User: The target is holo-[acyl-carrier-protein] synthase from Streptococcus pyogenes.

Target sequence: MIVGHGIDLQEISAIEKVYQRNPRFAQKILTEQELAIFESFPYKRRLSYLAGRWSGKEAFAKAIGTGIGRLTFQDIEILNDVRGCPILTKSPFKGNSFISISHSGNYVQASVILEDKK

Starting antibody Fv, numbered sequentially along each chain: VH: QVQLVQSGAEVKKPGASVKVSCKASGYTFDGGYIHWVRQAPGQGLEWMGRIFPGSALTKYAPRLQDRVTMTRDTSTSTVYMELSSLRSEDTAVYYCARVEVDEIDLVLSIAYWGQGTTVTVSS VL: DVVMTQSPLSLPVTLGQPASISCKSSQSLQLAGGSYFLNWFQQRPGQSPRRLIYKASTRASGVPDRFSGSGSGTDFTLKISRVEAEDVGVYYCMQSLYFPYTFGQGTRLEIK

Computed backbone of the complex, before any changes:
Amino acid sequence: MIVGHGIDLQEISAIEKVYQRNPRFAQKILTEQELAIFESFPYKRRLSYLAGRWSGKEAFAKAIGTGIGRLTFQDIEILNDVRGCPILTKSPFKGNSFISISHSGNYVQASVILEDKK
Amino acid sequence: QVQLVQSGAEVKKPGASVKVSCKASGYTFDGGYIHWVRQAPGQGLEWMGRIFPGSALTKYAPRLQDRVTMTRDTSTSTVYMELSSLRSEDTAVYYCARVEVDEIDLVLSIAYWGQGTTVTVSS
Amino acid sequence: DVVMTQSPLSLPVTLGQPASISCKSSQSLQLAGGSYFLNWFQQRPGQSPRRLIYKASTRASGVPDRFSGSGSGTDFTLKISRVEAEDVGVYYCMQSLYFPYTFGQGTRLEIK
């Protein structure tokens, strides 16, 4: 049974402004594994990656229904499966989680669906 | 192509420090981790730590954390590893190595190795 | 620290025959639904290590197809289908999931 759905839309240029004002922003949003990947990219791709992961974590918070609140972005990890699809590898939700992230121009959107295990 | 060229061999006395350089070429210097790995004579490999050249963010092996410092100079595309309070057991070949990201699933792996720098600590 | 245990530590092989090296980790190296964080390196005498296999089974560019990796969870294997003279050296597995990264003890491959 689906118990949550969240969607988030981010403007990459807005994320860039936050990052430029506070370079530690990426370290606050990204887990250690995500940060390693982020730092492996050229600058523009780094911003796209950061925006996607922020959008995914916000979408998760909306899907669980509590907002990011007492959760930190460090409690949520989004890596990739062998096909390159984003997957939630760390989260406080015990059921099944599904995530999709799409980029178009200056925008990134994420969708998270939460399902109770049977 | 990606190349990592390290500084030459060093002979040091116990208690001294050594600073090994690793000059990178053939890629965007601030777009990837550089790792340091050492190998004592006749022994296996030991991971020492890593540095992000773009931000200078570091992570060190706990066993070496109080003696190792990694830095970088973006203007020369060079990373440095400094090991202080040298002991005879620090005699080893020291390697720098660069990770590569898999473009399908974004998994990182150590792909390119420097030629190694021999550090000898003797009294 | 994650302990990586290789066997055998010494592997004499007849040219043209297969070789197999085991690597066991004290913790699972698989992300749920994801990749394996197990790597294999070859070190020829007097040379730097070179990447052979990553993600347990993905052959690096320029590595001959006689090298293959397999395994899951905590148990991994490197195989050489037909040993050639240039395969002499020490082979290391390494885990790259948990800090500090750790290597196996190495397996010395020699021609009988």
């Amino acid at each position: 049974m689906i118990v949550g759905h969240g969607i988030d839309l981010q403007e990459i240029s807005a994320i860039e402004k936050v990052y430029q004002r506070n370079p530690r922003f990426a370290q606050k949003i990204l887990t250690e594994q995500e940060l390693a990947i982020f730092e492996s990219f050229p600058y523009k791709r780094r911003l796209s990656y950061l925006a996607g992961r922020w959008s995914g974590k916000e979408a998760f918070a909306k899907a669980i229904g509590t907002g990011i609140g007492r959760l930190t972005f460090q409690d949520i990890e989004i890596l990739n499966d062998v096909r390159g699809c984003p997957i939630l590898t760390k989260s406080p939700f015990k059921g099944n989680s599904f995530i999709s992230i799409s980029h178009s121009g200056n925008y990134v959107q994420a969708s998270v669906i939460l399902e109770d295990k049977k | 192509q990606v190349q990592l060229v390290q500084s030459g061999a060093e002979v040091k006395k116990p208690g001294a420090s050594v600073k090994v350089s690793c000059k990178a070429s053939g890629y965007t210097f601030d777009g990837g981790y550089i790792h340091w790995v050492r190998q004592a004579p006749g022994q296996g490999l030991e991971w020492m730590g890593r540095i992000f050249p773009g931000s200078a963010l570091t992570k060190y092996a706990p066993r070496l954390q109080d003696r190792v410092t990694m830095t970088r100079d973006t203007s020369t595309s060079t990373v440095y590893m400094e090991l202080s309070s040298l002991r005879s057991e620090d005699t080893a070949v020291y390697y720098c190595a660069r990770v590569e990201v898999d473009e399908i699933d974004l998994v990182l792996s150590i792909a390119y190795w420097g030629q190694g720098t021999t550090v000898t600590v003797s009294s | 620290d994650v302990v990586m245990t290789q066997s055998p530590l010494s592997l004499p092989v007849t040219l043209g025959q297969p070789a197999s090296i085991s690597c066991k980790s004290s913790q699972s190296l698989q992300l749920a639904g994801g990749s394996y964080f197990l790597n294999w390196f070859q070190q020829r005498p007097g040379q730097s290590p070179r990447r052979l296999i990553y993600k347990a089974s993905t052959r690096a560019s320029g590595v001959p197809d006689r090298f293959s990796g397999s395994g899951s969870g905590t148990d991994f294997t490197l195989k050489i289908s037909r040993v050639e003279a240039e395969d002499v050296g020490v082979y290391y597995c390494m885990q790259s999931l948990y800090f500090p990264y750790t290597f196996g003890q190495g397996t010395r491959l020699e021609i009988k």

Model: The structures and binding effects here are model predictions, so experiments might show something different.

User: The first mutant changes heavy-chain arginine 50 to aspartate, leucine 57 to histidine, isoleucine 104 to asparagine and aspartate 105 to glutamine. The originals respectively salt-bridge target Glu32, graze Gln27 and Leu35, contact Arg83 and contact Val82. Is predicted binding gained or reduced?

Model: Greatly reduced in the prediction, with no reliable pose. Aspartate may repel target Glu32, though any of the replacements could contribute. The start remains the working design.

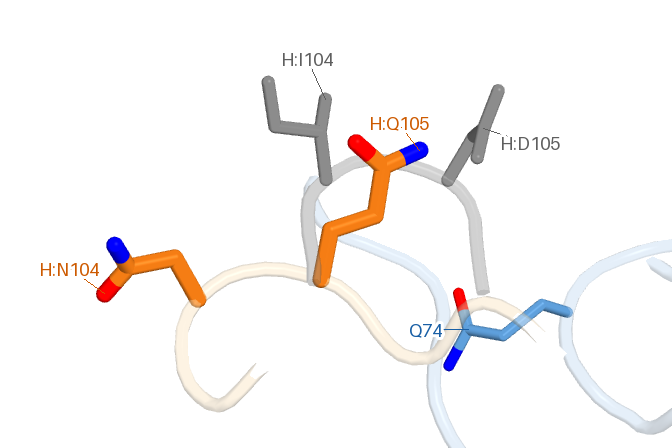
Heavy-chain aspartate 105 to glutamine and isoleucine 104 to asparagine, with the old binder overlaid on the new pose: old side chains gray, new ones orange, target Gln74 blue. Each close-up shows one of several predicted models, with close polar atoms joined by dashes; the text goes by what most predictions agree on, which may be fewer bonds.

User: Take heavy-chain arginine 50 to asparagine, valine 101 to isoleucine and leucine 108 to isoleucine, plus light-chain glycine 34 to phenylalanine. The arginine pairs with target Glu32, the valine meets Phe41, the leucine covers Ala36 and Ile37, and the glycine grazes Ile87. Can this mutant out-bind the working design?

Model: No, it is predicted to fall far short, without docking convincingly. Losing the salt bridge is one possible cause.

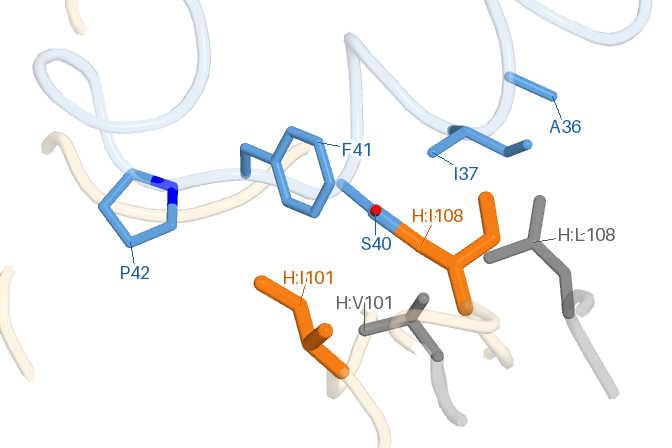
Heavy-chain leucine 108 to isoleucine and valine 101 to isoleucine, with target Ala36, Ile37 and Phe41.

User: Heavy-chain Leu106 nestles among target Ile37, Phe41, Tyr49 and Asn80, while heavy-chain Asp105 and, faintly, light-chain Ser35 touch target Val82. Would heavy-chain aspartate 105 to threonine and leucine 106 to glutamine, with light-chain serine 35 to isoleucine, disrupt binding?

Model: Yes, modelled binding is severely disrupted, and the pose is uncertain. Polar glutamine may suit that largely hydrophobic patch poorly.

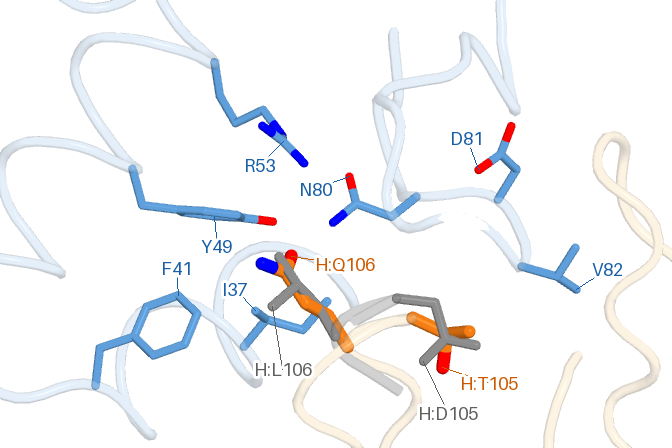
Heavy-chain leucine 106 to glutamine and aspartate 105 to threonine, with target Ile37, Phe41 and Val82.

User: Suppose that same heavy-chain leucine 106 goes to glutamate, with heavy-chain phenylalanine 52 to leucine and light-chain phenylalanine 37 to tyrosine and phenylalanine 99 to leucine. These phenylalanines respectively contact target Glu39, graze Gln33 and contact Glu32. Is that an upgrade?

Model: No, more of a predicted sidegrade, so it is not kept. The glutamate retains leucine's neighbors, salt-bridges target Arg45 and Arg53, and hydrogen-bonds to Asn80. Heavy-chain Leu52 meets target Leu35 and Ala36. However, neither light-chain replacement makes steady contact, and heavy-chain Glu103 loses target Arg45, so gains and losses may cancel.

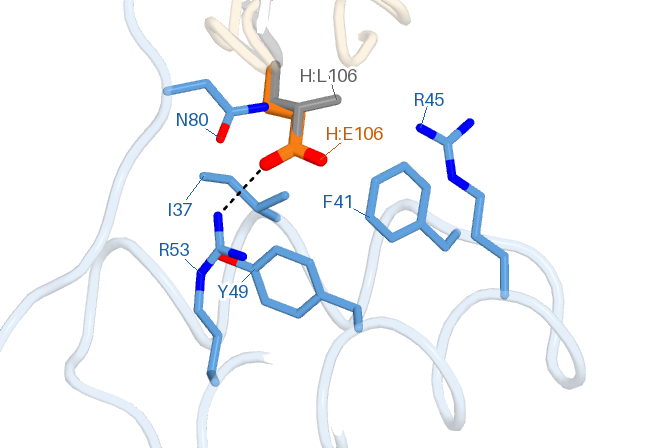
Heavy-chain leucine 106 to glutamate, with target Arg45, Arg53 and Asn80.

User: Heavy-chain Tyr33 rests on target Ala36. Following tyrosine 33 to phenylalanine, how does binding compare with the working design?

Model: It is predicted to be worse. The ring touches target Ala36 and Glu39, while heavy-chain Lys59 loses its salt bridge to target Glu32. Removing the hydroxyl while keeping the bulk may shift the fit unfavorably.

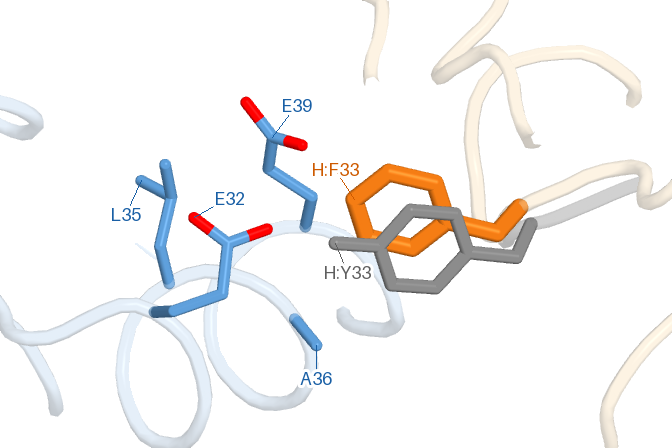
Heavy-chain tyrosine 33 to phenylalanine, with target Glu32, Ala36 and Glu39.

User: Heavy-chain Leu57 only brushes target Gln27 and Leu35. Is binding gained or reduced with leucine 57 to tryptophan?

Model: Neither; predicted binding is about unchanged, and leucine stays. The larger ring lies against both residues, suggesting that extra contact here adds little.

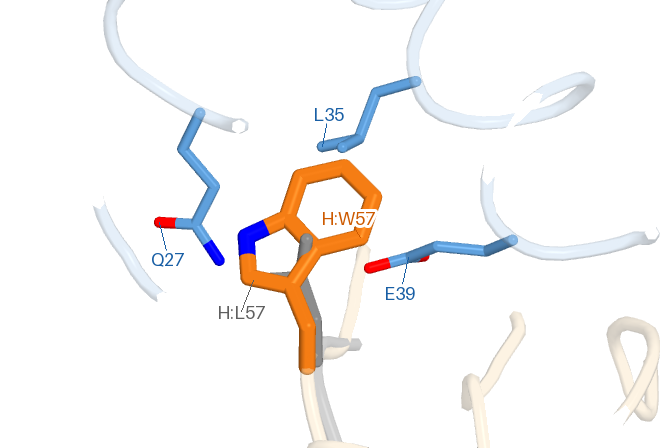
Heavy-chain leucine 57 to tryptophan, with target Gln27 and Leu35.

User: Consider heavy-chain aspartate 30 to threonine and aspartate 105 to threonine, plus light-chain glycine 33 to proline and serine 96 to aspartate. In order, the originals graze target Glu39, contact Val82, skim Asp81 and Ile87, and brush Gln33. Can this mutant out-bind the working design?

Model: No, computed binding falls far short. There is no dependable pose to explain why, although proline might distort its loop.

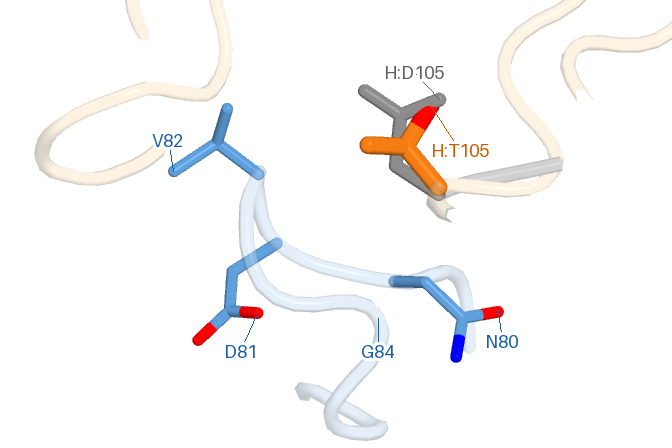
Heavy-chain aspartate 105 to threonine, with target Asp81 and Val82.

User: Next come heavy-chain tyrosine 33 to isoleucine, arginine 50 to histidine and glutamate 103 to histidine, plus light-chain glycine 34 to methionine. The originals respectively contact target Ala36, salt-bridge Glu32, salt-bridge Arg45 and graze Ile87. Would this disrupt binding?

Model: Yes, predicted binding weakens. Isoleucine keeps target Ala36 and methionine reaches Asn80, Asp81 and Ile87, but the histidines scarcely touch the former partners. The lost salt bridges probably outweigh the added packing.

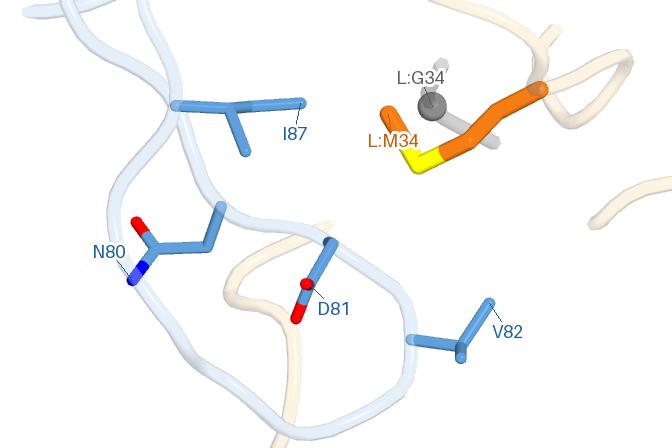
Light-chain glycine 34 to methionine, with target Asn80, Asp81 and Ile87.

User: Is heavy-chain glutamate 103 to threonine alone, at the salt bridge with target Arg45, an upgrade?

Model: No, a large predicted downgrade, with no trustworthy pose. Short, neutral threonine cannot supply that charge pairing, which suggests the bridge is an anchor.

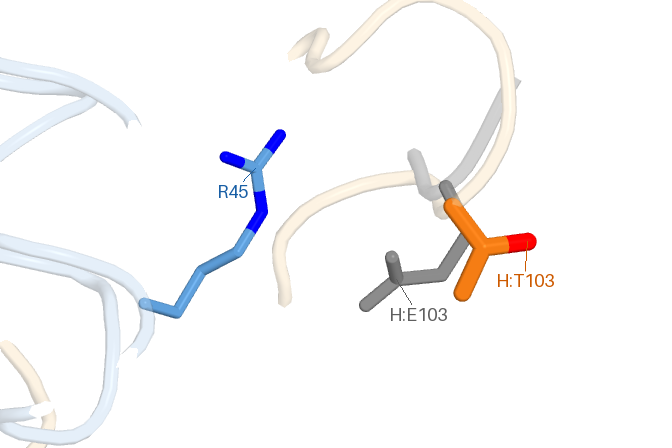
Heavy-chain glutamate 103 to threonine, with target Arg45.

User: Following heavy-chain leucine 106 to glutamine alone, amid target Ile37, Phe41, Tyr49 and Asn80, how does the mutant compare?

Model: It is expected to bind worse than the working design. Glutamine keeps only target Ile37 and Phe41, and heavy-chain Asp105 leaves target Val82. A neutral amide probably packs less well than leucine, without offering glutamate's salt bridges.

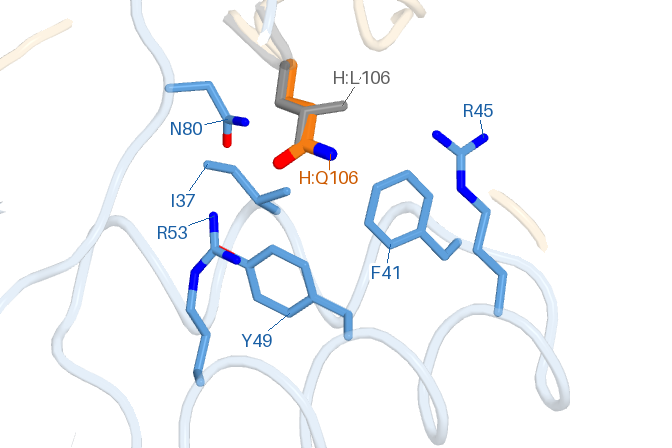
Heavy-chain leucine 106 to glutamine, with target Ile37, Phe41, Tyr49 and Asn80.

User: Now take heavy-chain phenylalanine 52 to arginine and leucine 108 to tyrosine, plus light-chain alanine 32 to isoleucine and glycine 34 to phenylalanine. The heavy-chain originals cover target Glu39, Ala36 and Ile37; the light-chain pair skims the target's Ile87 and Thr89 patch. Is binding gained or reduced?

Model: Sharply reduced in the prediction, with no settled placement. The added bulk may crowd the interface.

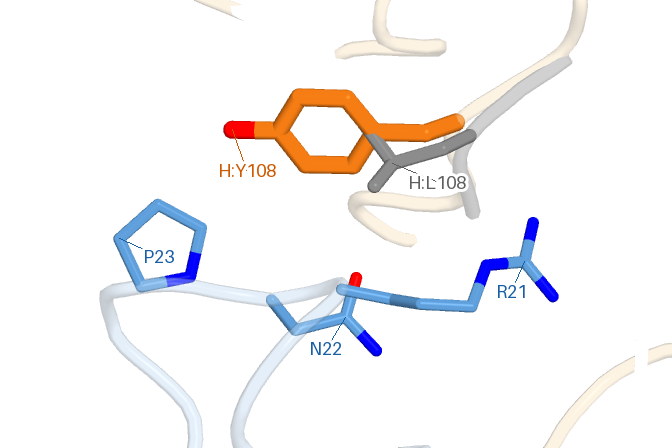
Heavy-chain leucine 108 to tyrosine, with the old binder overlaid on the new pose beside target Arg21, Asn22 and Pro23.

User: Heavy-chain Gly31 grazes target Glu39 and Ser40. Can glycine 31 to lysine, with heavy-chain valine 101 to asparagine at target Phe41 and glutamate 103 to glutamine at target Arg45, out-bind the working design?

Model: No, it is predicted to fall far short, and its pose is unreliable. Neutralizing heavy-chain Glu103 is a plausible cause, given the threonine result.

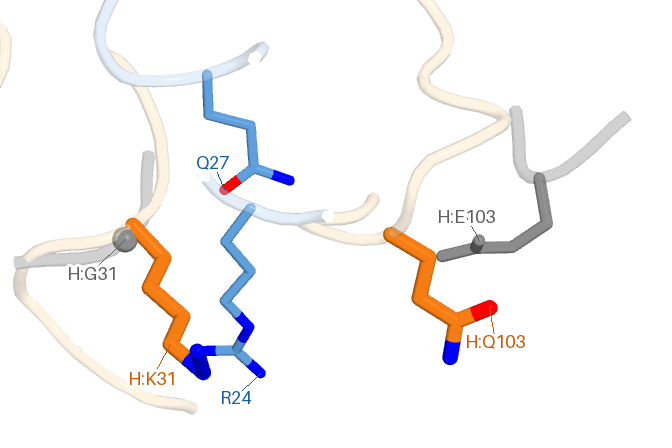
Heavy-chain glycine 31 to lysine and glutamate 103 to glutamine, with the old binder overlaid on the new pose beside target Arg24 and Gln27.

User: Another mutant has heavy-chain glycine 31 to arginine, valine 101 to asparagine and leucine 106 to serine, plus light-chain phenylalanine 99 to histidine. The glycine skims target Glu39 and Ser40, the valine and leucine share Phe41, and the phenylalanine meets Glu32. Would this disrupt binding?

Model: Yes, drastically in the model, which finds no convincing pose. Stripping hydrophobic cover from target Phe41 may contribute.

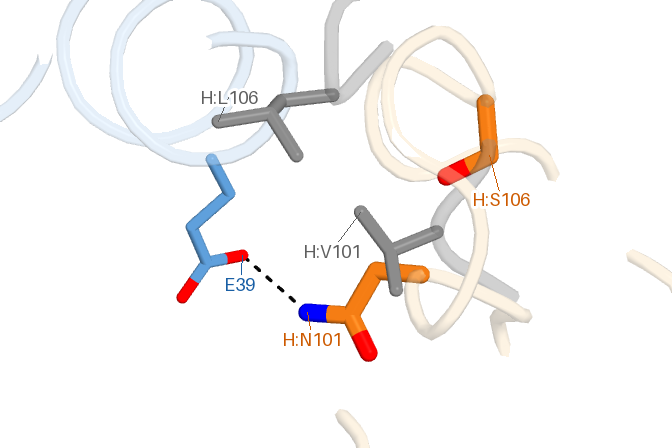
Heavy-chain leucine 106 to serine and valine 101 to asparagine, with the old binder overlaid on the new pose beside target Glu39.

User: Heavy-chain Leu108 sits against target Ala36 and Ile37. Is leucine 108 to histidine an upgrade?

Model: No, a steep predicted downgrade that leaves the docking uncertain. A polar ring probably fits this nonpolar helix surface poorly.

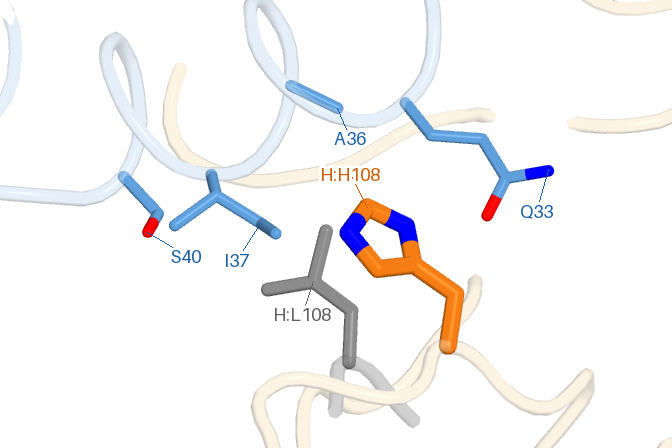
Heavy-chain leucine 108 to histidine, with target Ala36 and Ile37.

User: Following heavy-chain phenylalanine 52 to leucine and leucine 106 to glutamate, plus light-chain phenylalanine 99 to leucine, how does binding compare? The originals touch target Glu39, the Phe41 patch and Glu32, respectively.

Model: It is predicted to be far worse than the working design's, with no reliable pose. The earlier mutant that also had light-chain Tyr37 tied, yet that tyrosine made no steady target contact, so the contacts don't explain the difference.

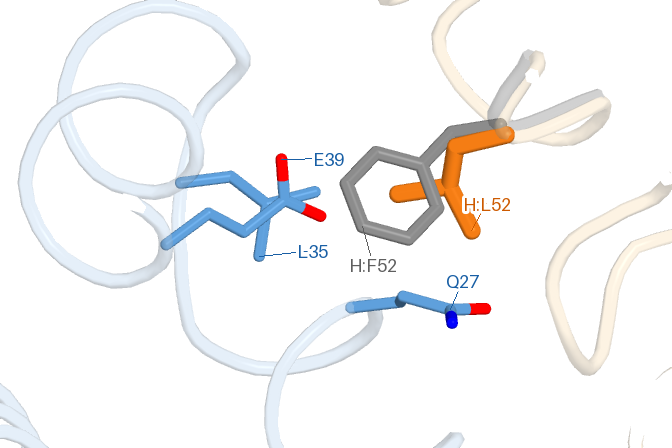
Heavy-chain phenylalanine 52 to leucine, with the old binder overlaid on the new pose beside target Gln27, Leu35 and Glu39.

User: Is binding gained or reduced with heavy-chain tyrosine 33 to glycine, where the ring rests on target Ala36?

Model: Gained, by a large predicted margin, and this becomes the working design. Glycine makes no steady contact, but heavy-chain Asp30 gains a backbone hydrogen bond to target Arg46, while heavy-chain Leu57 and Val101 settle against target Gln27 and Ser40. Removing bulk, which phenylalanine and isoleucine retained, probably lets the surrounding loops seat better.

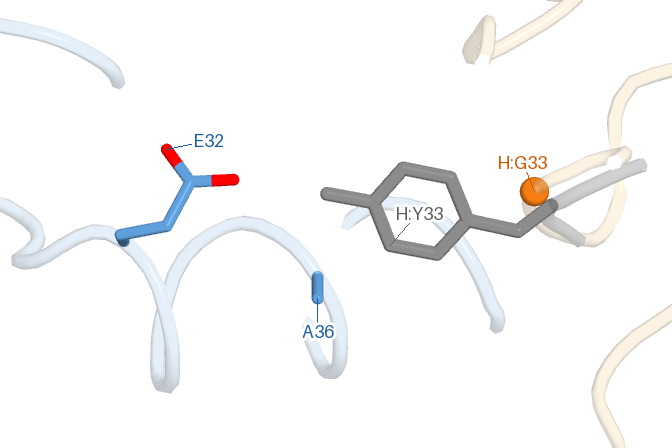
Heavy-chain tyrosine 33 to glycine, with target Glu32 and Ala36.

User: Add heavy-chain glycine 31 to glutamate and phenylalanine 52 to leucine, plus light-chain alanine 32 to asparagine. Here the glycine grazes target Glu39 and Ser40, the phenylalanine covers Leu35, Ala36 and Glu39, and the alanine brushes Ile87 and Thr89. Can this mutant out-bind the working design?

Model: Yes, slightly, in the prediction, so all three carry forward. Glutamate lies against target Phe41 and Pro42, leucine keeps the ring's partners, and asparagine skims Ile87. Heavy-chain Asp30 gains a salt bridge to target Arg46, and heavy-chain Gly54 and Ser55 gain backbone hydrogen bonds to target Glu39. These may help, though no single replacement can be credited.

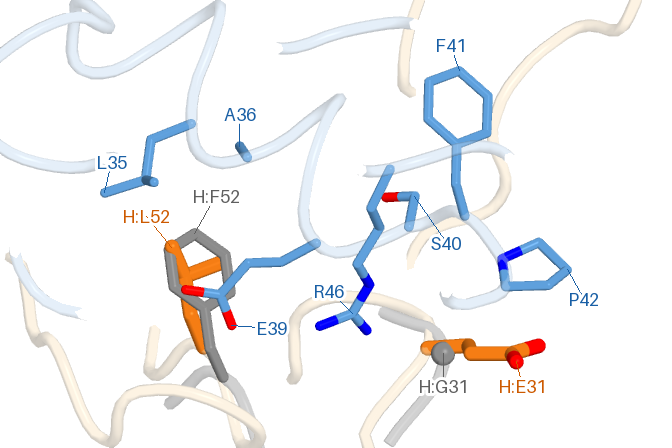
Heavy-chain phenylalanine 52 to leucine and glycine 31 to glutamate, with target Leu35, Glu39, Phe41 and Pro42.

User: Now take heavy-chain aspartate 30 to threonine, leucine 52 to phenylalanine and valine 101 to isoleucine, plus light-chain serine 35 to isoleucine. The outgoing residues respectively pair with target Arg46; cover Leu35, Ala36 and Glu39; contact Ser40 and Phe41; and skim Asn80 through Val82. Would this disrupt binding?

Model: No, it slightly enhances predicted binding and becomes the working design. Threonine keeps the backbone hydrogen bond to target Arg46 without the salt bridge, phenylalanine keeps leucine's partners, and heavy-chain Ile101 holds target Phe41. Light-chain Ile35 presses against target Asp81 and Val82, and light-chain Gly33 hydrogen-bonds to the latter's backbone. Closer light-chain contact may offset the loss of backbone bonds from heavy-chain Gly54 and Ser55.

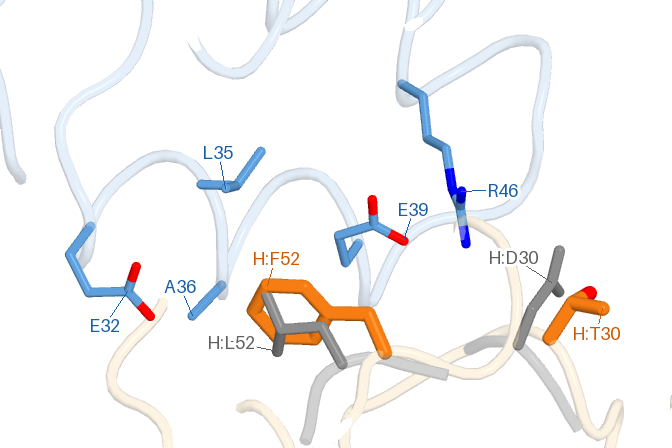
Heavy-chain leucine 52 to phenylalanine and aspartate 30 to threonine, with target Leu35, Ala36, Glu39 and Arg46.

User: Which design ranks highest overall, and what does this target want from a binder?

Model: That last mutant, predicted to bind far better than the start: VH: QVQLVQSGAEVKKPGASVKVSCKASGYTFTEGGIHWVRQAPGQGLEWMGRIFPGSALTKYAPRLQDRVTMTRDTSTSTVYMELSSLRSEDTAVYYCARVEIDEIDLVLSIAYWGQGTTVTVSS VL: DVVMTQSPLSLPVTLGQPASISCKSSQSLQLNGGIYFLNWFQQRPGQSPRRLIYKASTRASGVPDRFSGSGSGTDFTLKISRVEAEDVGVYYCMQSLYFPYTFGQGTRLEIK

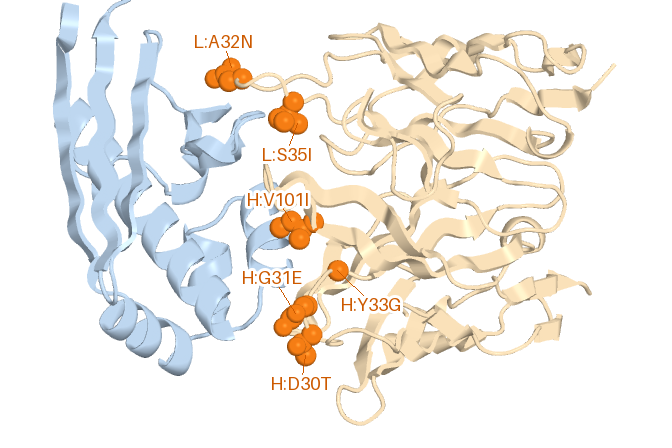
The whole final complex, with the target pale blue, the binder pale orange and side chains that differ from the start as orange spheres.

It differs from the start by heavy-chain Thr30, Glu31, Gly33 and Ile101 and light-chain Asn32 and Ile35.

The predictions favor hydrophobic side chains at heavy-chain 101, 106 and 108, covering target Ala36, Ile37 and Phe41, with phenylalanine or leucine at heavy-chain 52 alongside. They also favor complementary charges: heavy-chain Glu103 for target Arg45 and, on evidence from combined replacements only, heavy-chain Arg50 for target Glu32. The clearest gain comes from glycine at heavy-chain 33, while light-chain contact around target Val82 may add a little.

They disfavor bulk at heavy-chain 33, an uncharged residue at 103, histidine at 108 and neutral polar residues at 106, where glutamate is tolerated in only one combination.